Scientist: The target is a plasmid stabilization protein from an unclassified Clostridium, possibly one domain of it: MAKNKYTIKYTETFVNQFNNILKYFIYKLQNKIAAENLYEEVIKEIEKRSEYPESFEKYNSKKKRKNTYYRIYVKNYTIFYTIKDNAMEVRRILSSRRNFDKLI

The starting binder is a nanobody, numbered sequentially along its chain: QVQLVESGGGLVQAGGSLRLSCGASGTDNGPVYAGWYRQASGKQRELVASIIVGDTPLYADSVKGRFTISRDNAKNTVYLQMNSLKPEDTAVYYCKARFRDGDFFVFYWGQGTQVTVSS

Co-folded model of the target and the binder:
Amino acid sequence: MAKNKYTIKYTETFVNQFNNILKYFIYKLQNKIAAENLYEEVIKEIEKRSEYPESFEKYNSKKKRKNTYYRIYVKNYTIFYTIKDNAMEVRRILSSRRNFDKLI
Amino acid sequence: QVQLVESGGGLVQAGGSLRLSCGASGTDNGPVYAGWYRQASGKQRELVASIIVGDTPLYADSVKGRFTISRDNAKNTVYLQMNSLKPEDTAVYYCKARFRDGDFFVFYWGQGTQVTVSS
């Protein structure tokens, strides 16, 4: 089956943000299982999206911006990526601070 | 250019042990992420073990207590110690690691090494 897969590139900002989230779970919350589950789900959803990264554009409002930003929702986190030159550039992972505070 | 090469595969009887190695070349930095995946004939590739942040390992349920992932950053090598092997562990084993590539970080895959566990 032919795959229309984009090359996935991760920015340093994303890597640092994701590592900080994982370190918080591992060291502050002492919950290695939650960190493992979050890591696996985040990477899995990014790789899954890379097969059809442009298919989700129609669920987002098209804005007159320099780059089109796309979102992936995983648990209480939002992953932001852009598409450029057949590459999926994964740029940020952010938590919903109000939602996260409500869930603790 | 980063290249990953697996070694240490082979044929072993059930209950035996193997140690897989994944050496990296073409980079001065150790990996940001390292993991082992496997693919049995006719099956999808599945995660076996990974090191996600620092030295914190993650294991698939099917290998917990039997397999141990480790790395030696000085040798730029990732290992998978496989004990108490079962015929169900028969697969091609691939290492996966993420390295800096210019302004970005990118995953790389090895070519795979066959592990065959006979009863």
């Amino acid at each position: 089956m032919a795959k229309n897969k984009y090359t996935i590139k991760y920015t340093e900002t994303f890597v640092n943000q994701f590592n900080n989230i994982l370190k918080y779970f591992i060291y502050k919350l002492q919950n290695k299982i939650a960190a493992e589950n979050l890591y696996e789900e985040v990477i899995k959803e990014i790789e899954k999206r890379s097969e059809y990264p442009e298919s989700f554009e129609k669920y987002n409002s098209k804005k007159k911006r320099k780059n089109t930003y796309y979102r992936i929702y995983v648990k209480n986190y939002t992953i932001f990526y852009t598409i450029k030159d057949n590459a999926m550039e994964v740029r940020r992972i952010l938590s919903s601070r109000r939602n996260f505070d409500k869930l603790i | 250019q980063v290249q990953l090469v697996e070694s240490g595969g082979g044929l072993v009887q059930a209950g035996g042990s193997l140690r897989l190695s994944c050496g990296a070349s073409g980079t001065d930095n150790g990996p940001v992420y390292a993991g082992w995946y496997r693919q049995a004939s006719g099956k999808q590739r599945e995660l076996v073990a990974s090191i996600i942040v620092g030295d914190t390992p993650l294991y698939a349920d099917s290998v917990k207590g039997r397999f141990t992932i480790s790395r030696d950053n000085a040798k730029n090598t990732v290992y998978l110690q496989m004990n108490s092997l079962k015929p169900e562990d028969t697969a091609v084993y691939y290492c996966k690691a993420r390295f800096r590539d210019g302004d970005f970080f990118v995953f790389y895959w090895g070519q795979g090494t066959q592990v065959t566990v006979s009863s």

Colleague: All structures and binding effects here are computed predictions, with no experimental measurements behind them.

Scientist: What does I52W do? The binder's I52, in CDR2, rests against target Y39.

Colleague: Predicted affinity falls sharply, and the model finds no reliable placement for the binder. Tryptophan may be too bulky to fit against this target helix. The starting design remains the running best.

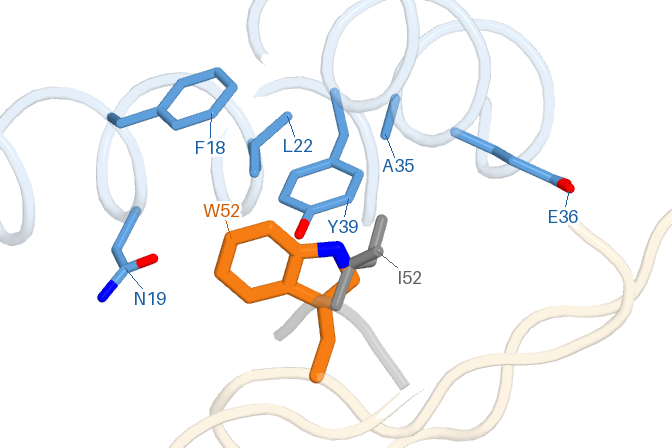
I52W near target L22, A35 and Y39, with the old side chain gray, the new one orange and target residues blue. Here and below, any dashes link polar atoms that lie close in one sampled model; the text follows the consensus of the predictions, so the two can differ.

Scientist: What about F104L/F105Y in CDR3? Binder F104 contacts target K9, Y10, T11 and E89, while F105 touches target E12 and V15 and shares a backbone hydrogen bond with Y10.

Colleague: It is a poorer predicted binder and is dropped. Those contacts all persist, and Y105 also leans on target Y10, so contacts alone don't explain the loss. Leucine may cover the target's strands less fully, but either mutation could be responsible.

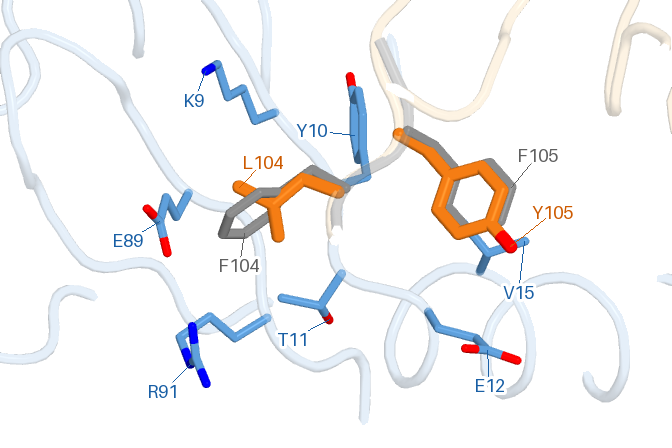
F104L/F105Y beside target K9, Y10, T11, E12, V15 and E89.

Scientist: In CDR1, binder Y33 lies against target Y39. How does Y33W fare?

Colleague: Predicted affinity is about the same, so Y33 stays. W33 still meets target Y39, suggesting that either aromatic ring can supply this contact.

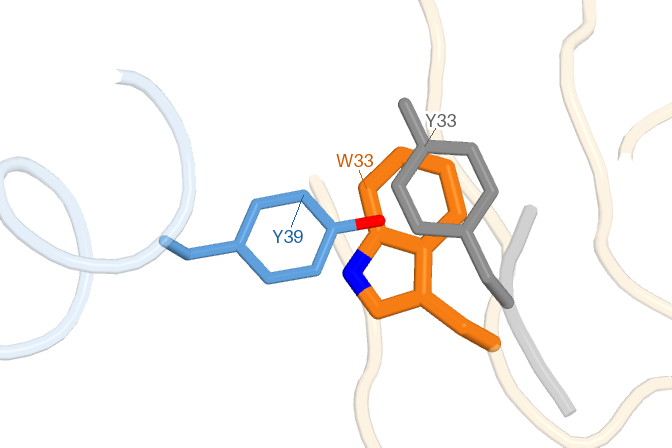
Y33W next to target Y39.

Scientist: And I52Q/F104A? That changes the binder's contact with target Y39 and its contact with the K9, Y10, T11 and E89 patch.

Colleague: The calculation strongly disfavors it, and no convincing complex emerges. Making one hydrophobic side chain polar and stripping the ring from another may weaken both loops' hold, though their effects can't be separated.

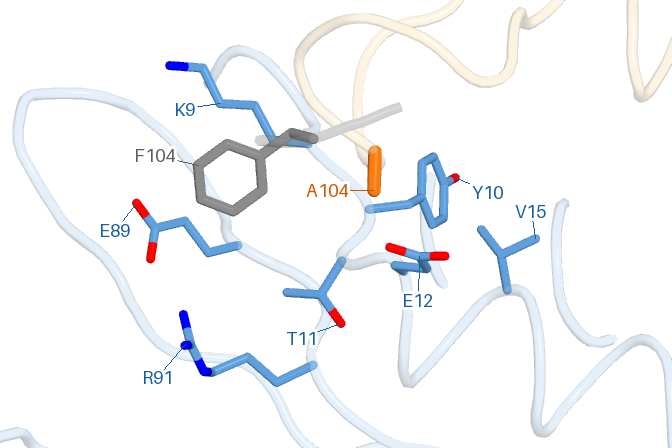
F104A, with the variant laid onto the earlier design's pose, near target K9, Y10, T11 and E89.

Scientist: What happens with I52A/R98Y? Binder I52 meets target Y39, while R98 in CDR3 only grazes target Y10 and V15.

Colleague: There is a large predicted loss, with the binder's position uncertain. Alanine could leave a hollow beside target Y39, or the new tyrosine could crowd its neighbors. Neither mutation is kept.

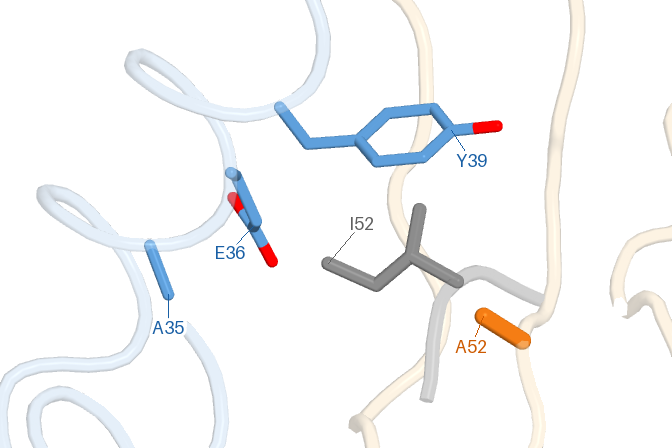
I52A, overlaid on the earlier design's pose, near target A35, E36 and Y39.

Scientist: How about F105R? The binder's phenylalanine sits against target E12 and V15, with its backbone bonded to Y10.

Colleague: This variant is far inferior by the score and has no dependable binding geometry. Arginine might seem a natural partner for target E12, but a nearby opposite charge apparently doesn't replace the ring's fit beside V15.

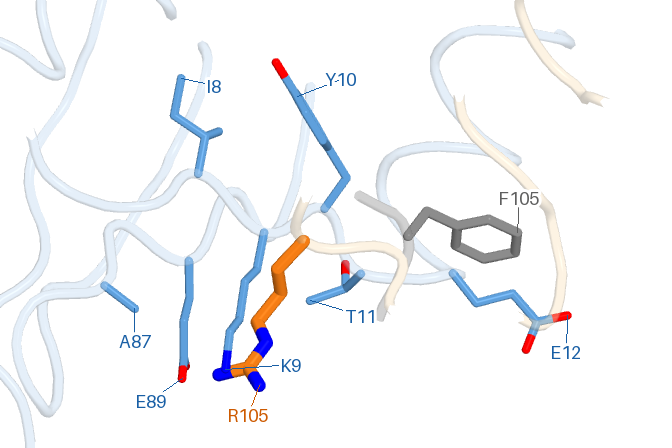
F105R, superimposed on the earlier design's pose, near target Y10, T11, E12 and E89.

Scientist: Binder R100 forms a salt bridge with target E12, and binder F107 touches target Y10. What does R100D/F107L do?

Colleague: Predicted affinity falls steeply, and the interface is too uncertain to describe. Aspartate would probably repel target E12, while leucine offers Y10 less surface. Either could contribute.

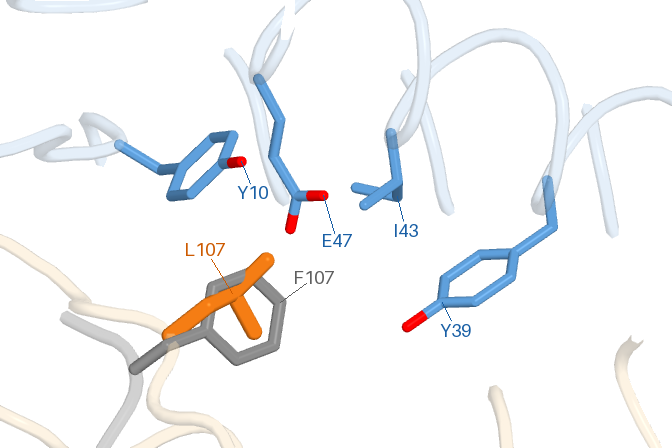
F107L among target Y10, Y39, I43 and E47.

Scientist: What about F105V, at the binder position that pairs with target Y10's backbone and touches E12 and V15?

Colleague: It is a much poorer predicted binder, with no trustworthy placement. Hydrophobicity alone seems insufficient here: valine is short and branches close to the backbone, so it may not reach across the same surface.

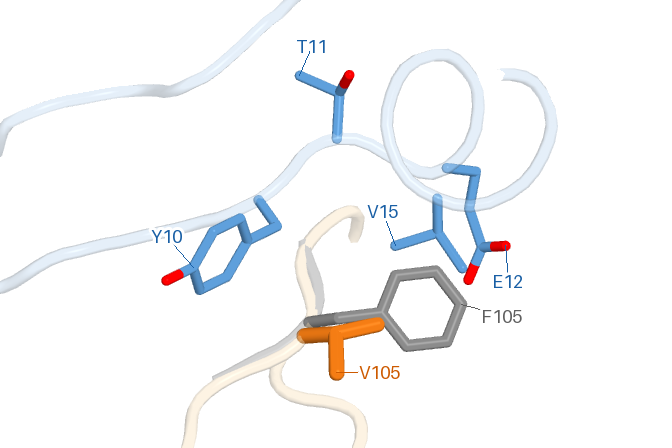
F105V beside target Y10, T11, E12 and V15.

Scientist: And I52F/V53S? Binder I52 contacts target Y39, and V53 nestles against target N19, L22 and K23.

Colleague: The predicted loss is large, so the starting design is still the running best. No clear bound arrangement appears. Phenylalanine may crowd the helix, and serine may give up useful nonpolar contact with target L22, but the pair isolates neither effect.

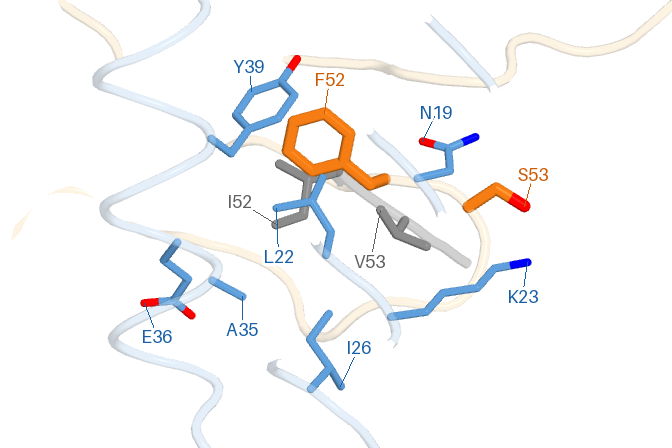
I52F/V53S, laid onto the earlier design's pose, near target N19, L22, K23 and Y39.

Scientist: How does G54D/L58V fare? In the binder's CDR2, G54 has no consistent target contact, and L58 touches target E36.

Colleague: Predicted affinity rises, and this becomes the running best. D54 forms a salt bridge with target K23 and a hydrogen bond with Y27, while V58 keeps the E36 contact. The added polar interactions are a plausible cause, although the smaller valine could also help.

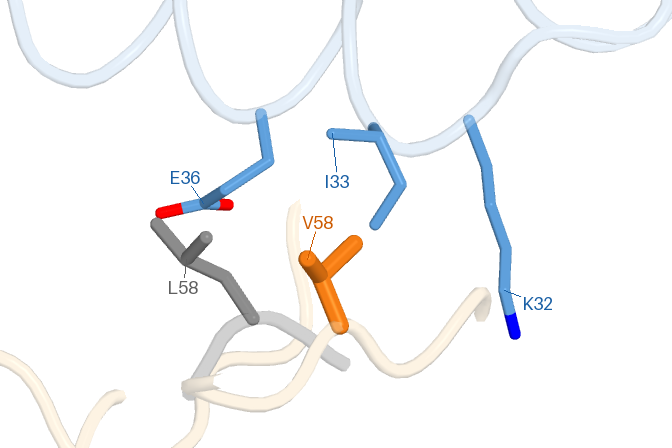
L58V beside target K32, I33 and E36.

Scientist: On that design, what does D28T/P57R do? Binder D28 in CDR1 makes no lasting contact, and P57 in CDR2 now just brushes target K32.

Colleague: The calculation favors it, and both mutations carry forward. T28 still has no regular partner, but R57 makes a backbone hydrogen bond to target K32, as proline does in the starting design. Binder D54 settles against target Y27 and V58 against K32, while I52 loses its Y39 contact. Replacing rigid proline may let CDR2 seat better, though a contribution from D28T can't be excluded.

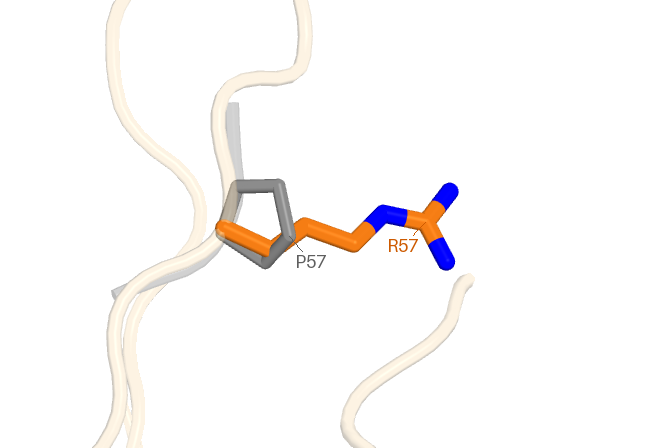
P57R, with no target residue close enough to be drawn.

Scientist: What about Y33F/F104L? Binder Y33 now touches target Y39 and hydrogen-bonds to E40, and F104 covers target K9, Y10, T11 and E89.

Colleague: It is inferior to the running best by the score and is set aside. F33 keeps the Y39 contact but lacks the hydroxyl for bonding to E40, while L104 retains the same neighbors. The missing bond may matter, but this is also the second predicted loss involving F104L, which casts suspicion on leucine without proving the case.

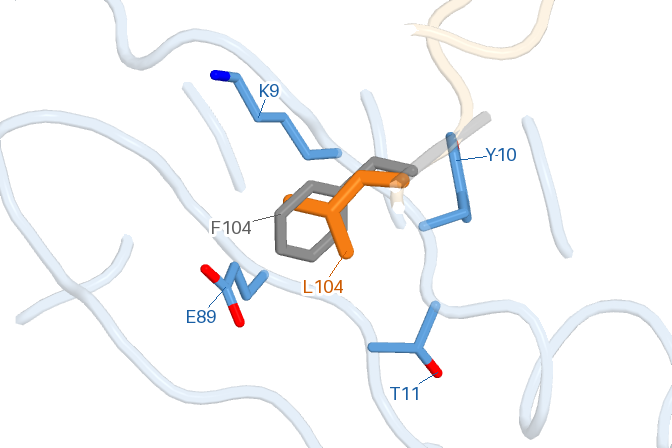
F104L against target K9, Y10, T11 and E89.

Scientist: And F105Y alone? Binder F105 still has its backbone bond to target Y10 and its contacts with E12 and V15.

Colleague: The score is essentially level, so F105 stays. Tyrosine preserves those interactions, and its hydroxyl seems to add little. That points further toward F104L in the earlier F104L/F105Y loss, although the surrounding design differs.

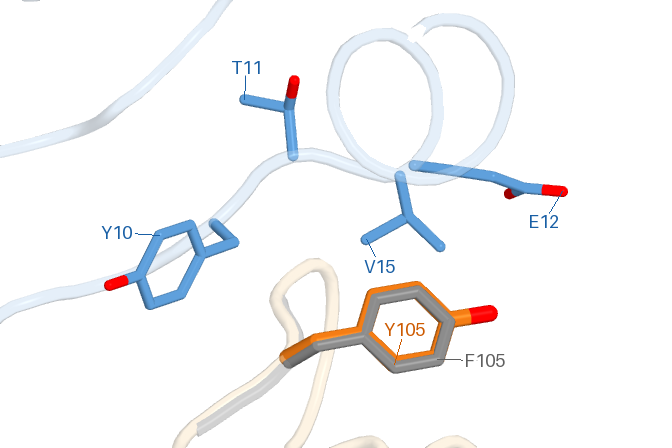
F105Y near target Y10, T11, E12 and V15.

Scientist: What does F104Y do, where the binder's ring lies over target K9, Y10, T11 and E89?

Colleague: Predicted affinity hardly moves, and the running best stands. Y104 keeps those contacts and adds a hydrogen bond to target E89. That bond may only repay the cost of taking both polar groups away from water.

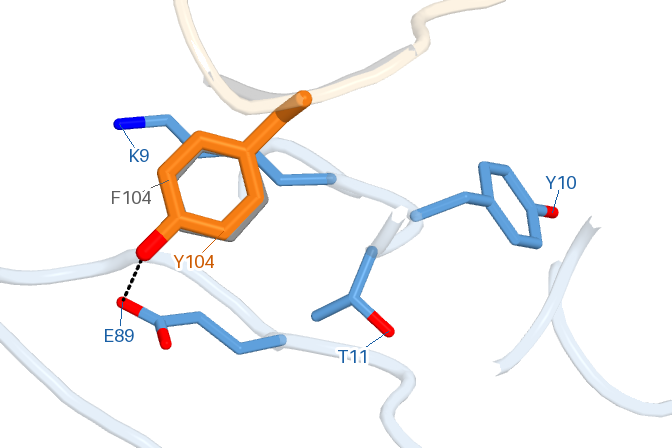
F104Y beside target K9, Y10, T11 and E89.

Scientist: How about F105Q/F107I? Binder F105 engages target Y10, E12 and V15, and F107 now touches target Y10, Y39 and I43.

Colleague: The calculation has no real preference, so neither is adopted. Q105 retains the backbone bond and other contacts, adding a hydrogen bond to target E12. I107 keeps target Y10 and I43 but loses Y39. Position 105 apparently doesn't require a ring: glutamine may offer the reach valine lacks without arginine's charge. The two mutations could also be offsetting each other.

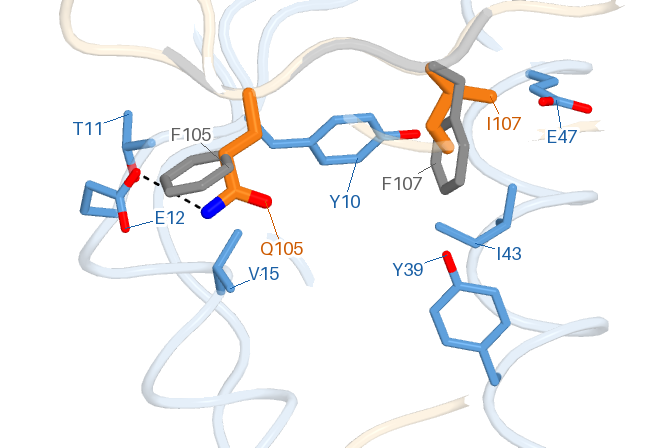
F105Q/F107I among target Y10, E12, V15, Y39 and I43.

Scientist: In the running best, binder R98 hydrogen-bonds to target Y39. What happens with R98L?

Colleague: It is a better predicted binder and becomes the running best. L98 gives up that bond and rests against target Y10. Binder Y33 loses its bond to target E40, but gains contacts with F18 and N19, including a hydrogen bond to N19. A compact nonpolar side chain probably suits this aromatic neighborhood better than a long charged one, and may let Y33 settle differently.

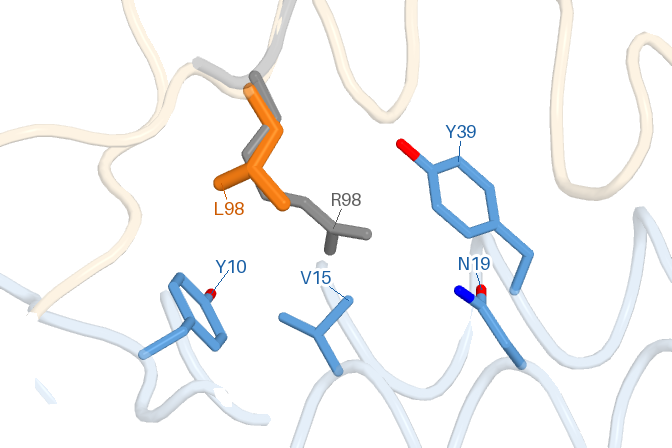
R98L near target Y10, V15, N19 and Y39.

Scientist: And F105W? Binder F105 remains against target E12 and V15, with its backbone paired to Y10.

Colleague: There is no appreciable predicted gain or loss, so F105 is retained. W105 keeps the backbone bond and V15 contact and hydrogen-bonds to target E12, while binder V32 also reaches V15. The larger ring seems to fit, but may simply trade one interaction with E12 for another.

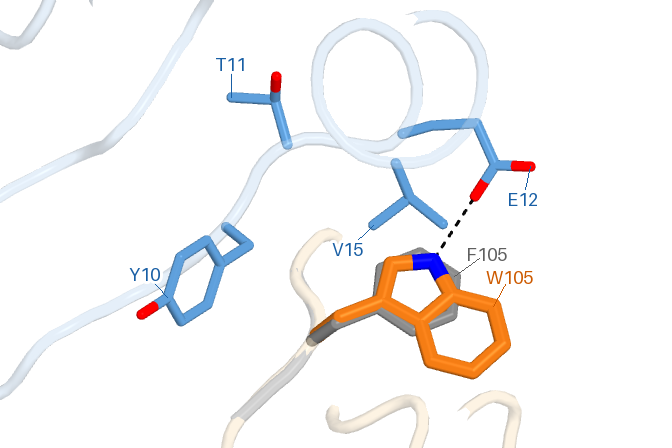
F105W beside target Y10, T11, E12 and V15.

Scientist: Which design is best overall?

Colleague: The one carrying D28T/G54D/P57R/L58V/R98L. It is a far better predicted binder than the start, with a confidently modelled interface. Its sequence is: QVQLVESGGGLVQAGGSLRLSCGASGTTNGPVYAGWYRQASGKQRELVASIIVDDTRVYADSVKGRFTISRDNAKNTVYLQMNSLKPEDTAVYYCKALFRDGDFFVFYWGQGTQVTVSS

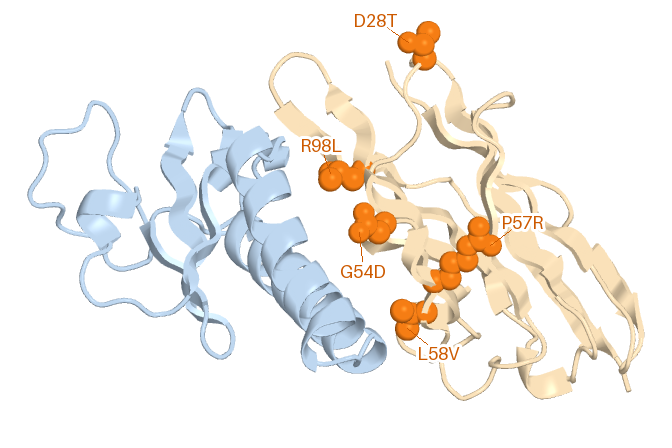
The whole final complex, with the target pale blue, the binder pale orange and side chains that differ from the start as orange spheres.

Scientist: What does this target want from a binder?

Colleague: Along the target's helices, the predictions favor compact hydrophobic side chains bordered by polar ones. In the final model, binder I52 meets target A35 and Y39, V53 meets N19, L22 and K23, and V58 meets K32 and E36. Binder Y33 spreads an aromatic ring across target F18, N19, L22 and Y39. Hydrogen bonds link binder Y37 to target E40, S50 to E36, D54 to Y27 and R57, through backbone, to K32. The D54 salt bridge is absent from this model, and the mutations at 28, 54, 57 and 58 are supported only as pairs.

In CDR3, they favor nonpolar L98 and F107 around target Y10, and probably an aromatic ring at 104. Binder position 105 pairs with target Y10's backbone and accepts uncharged side chains with some reach: phenylalanine, tyrosine, tryptophan or, alongside F107I, glutamine. The binder's positive K96 and R100 complement target E47 and E12.

The predictions argue against arginine or valine at 105, the R100D/F107L pair and variants containing F104L. Every variant replacing I52 shows a large predicted loss, though only I52W isolates that position. Extra hydrogen bonds at 104 or 105 bring no clear predicted gain, so fit appears to matter more there.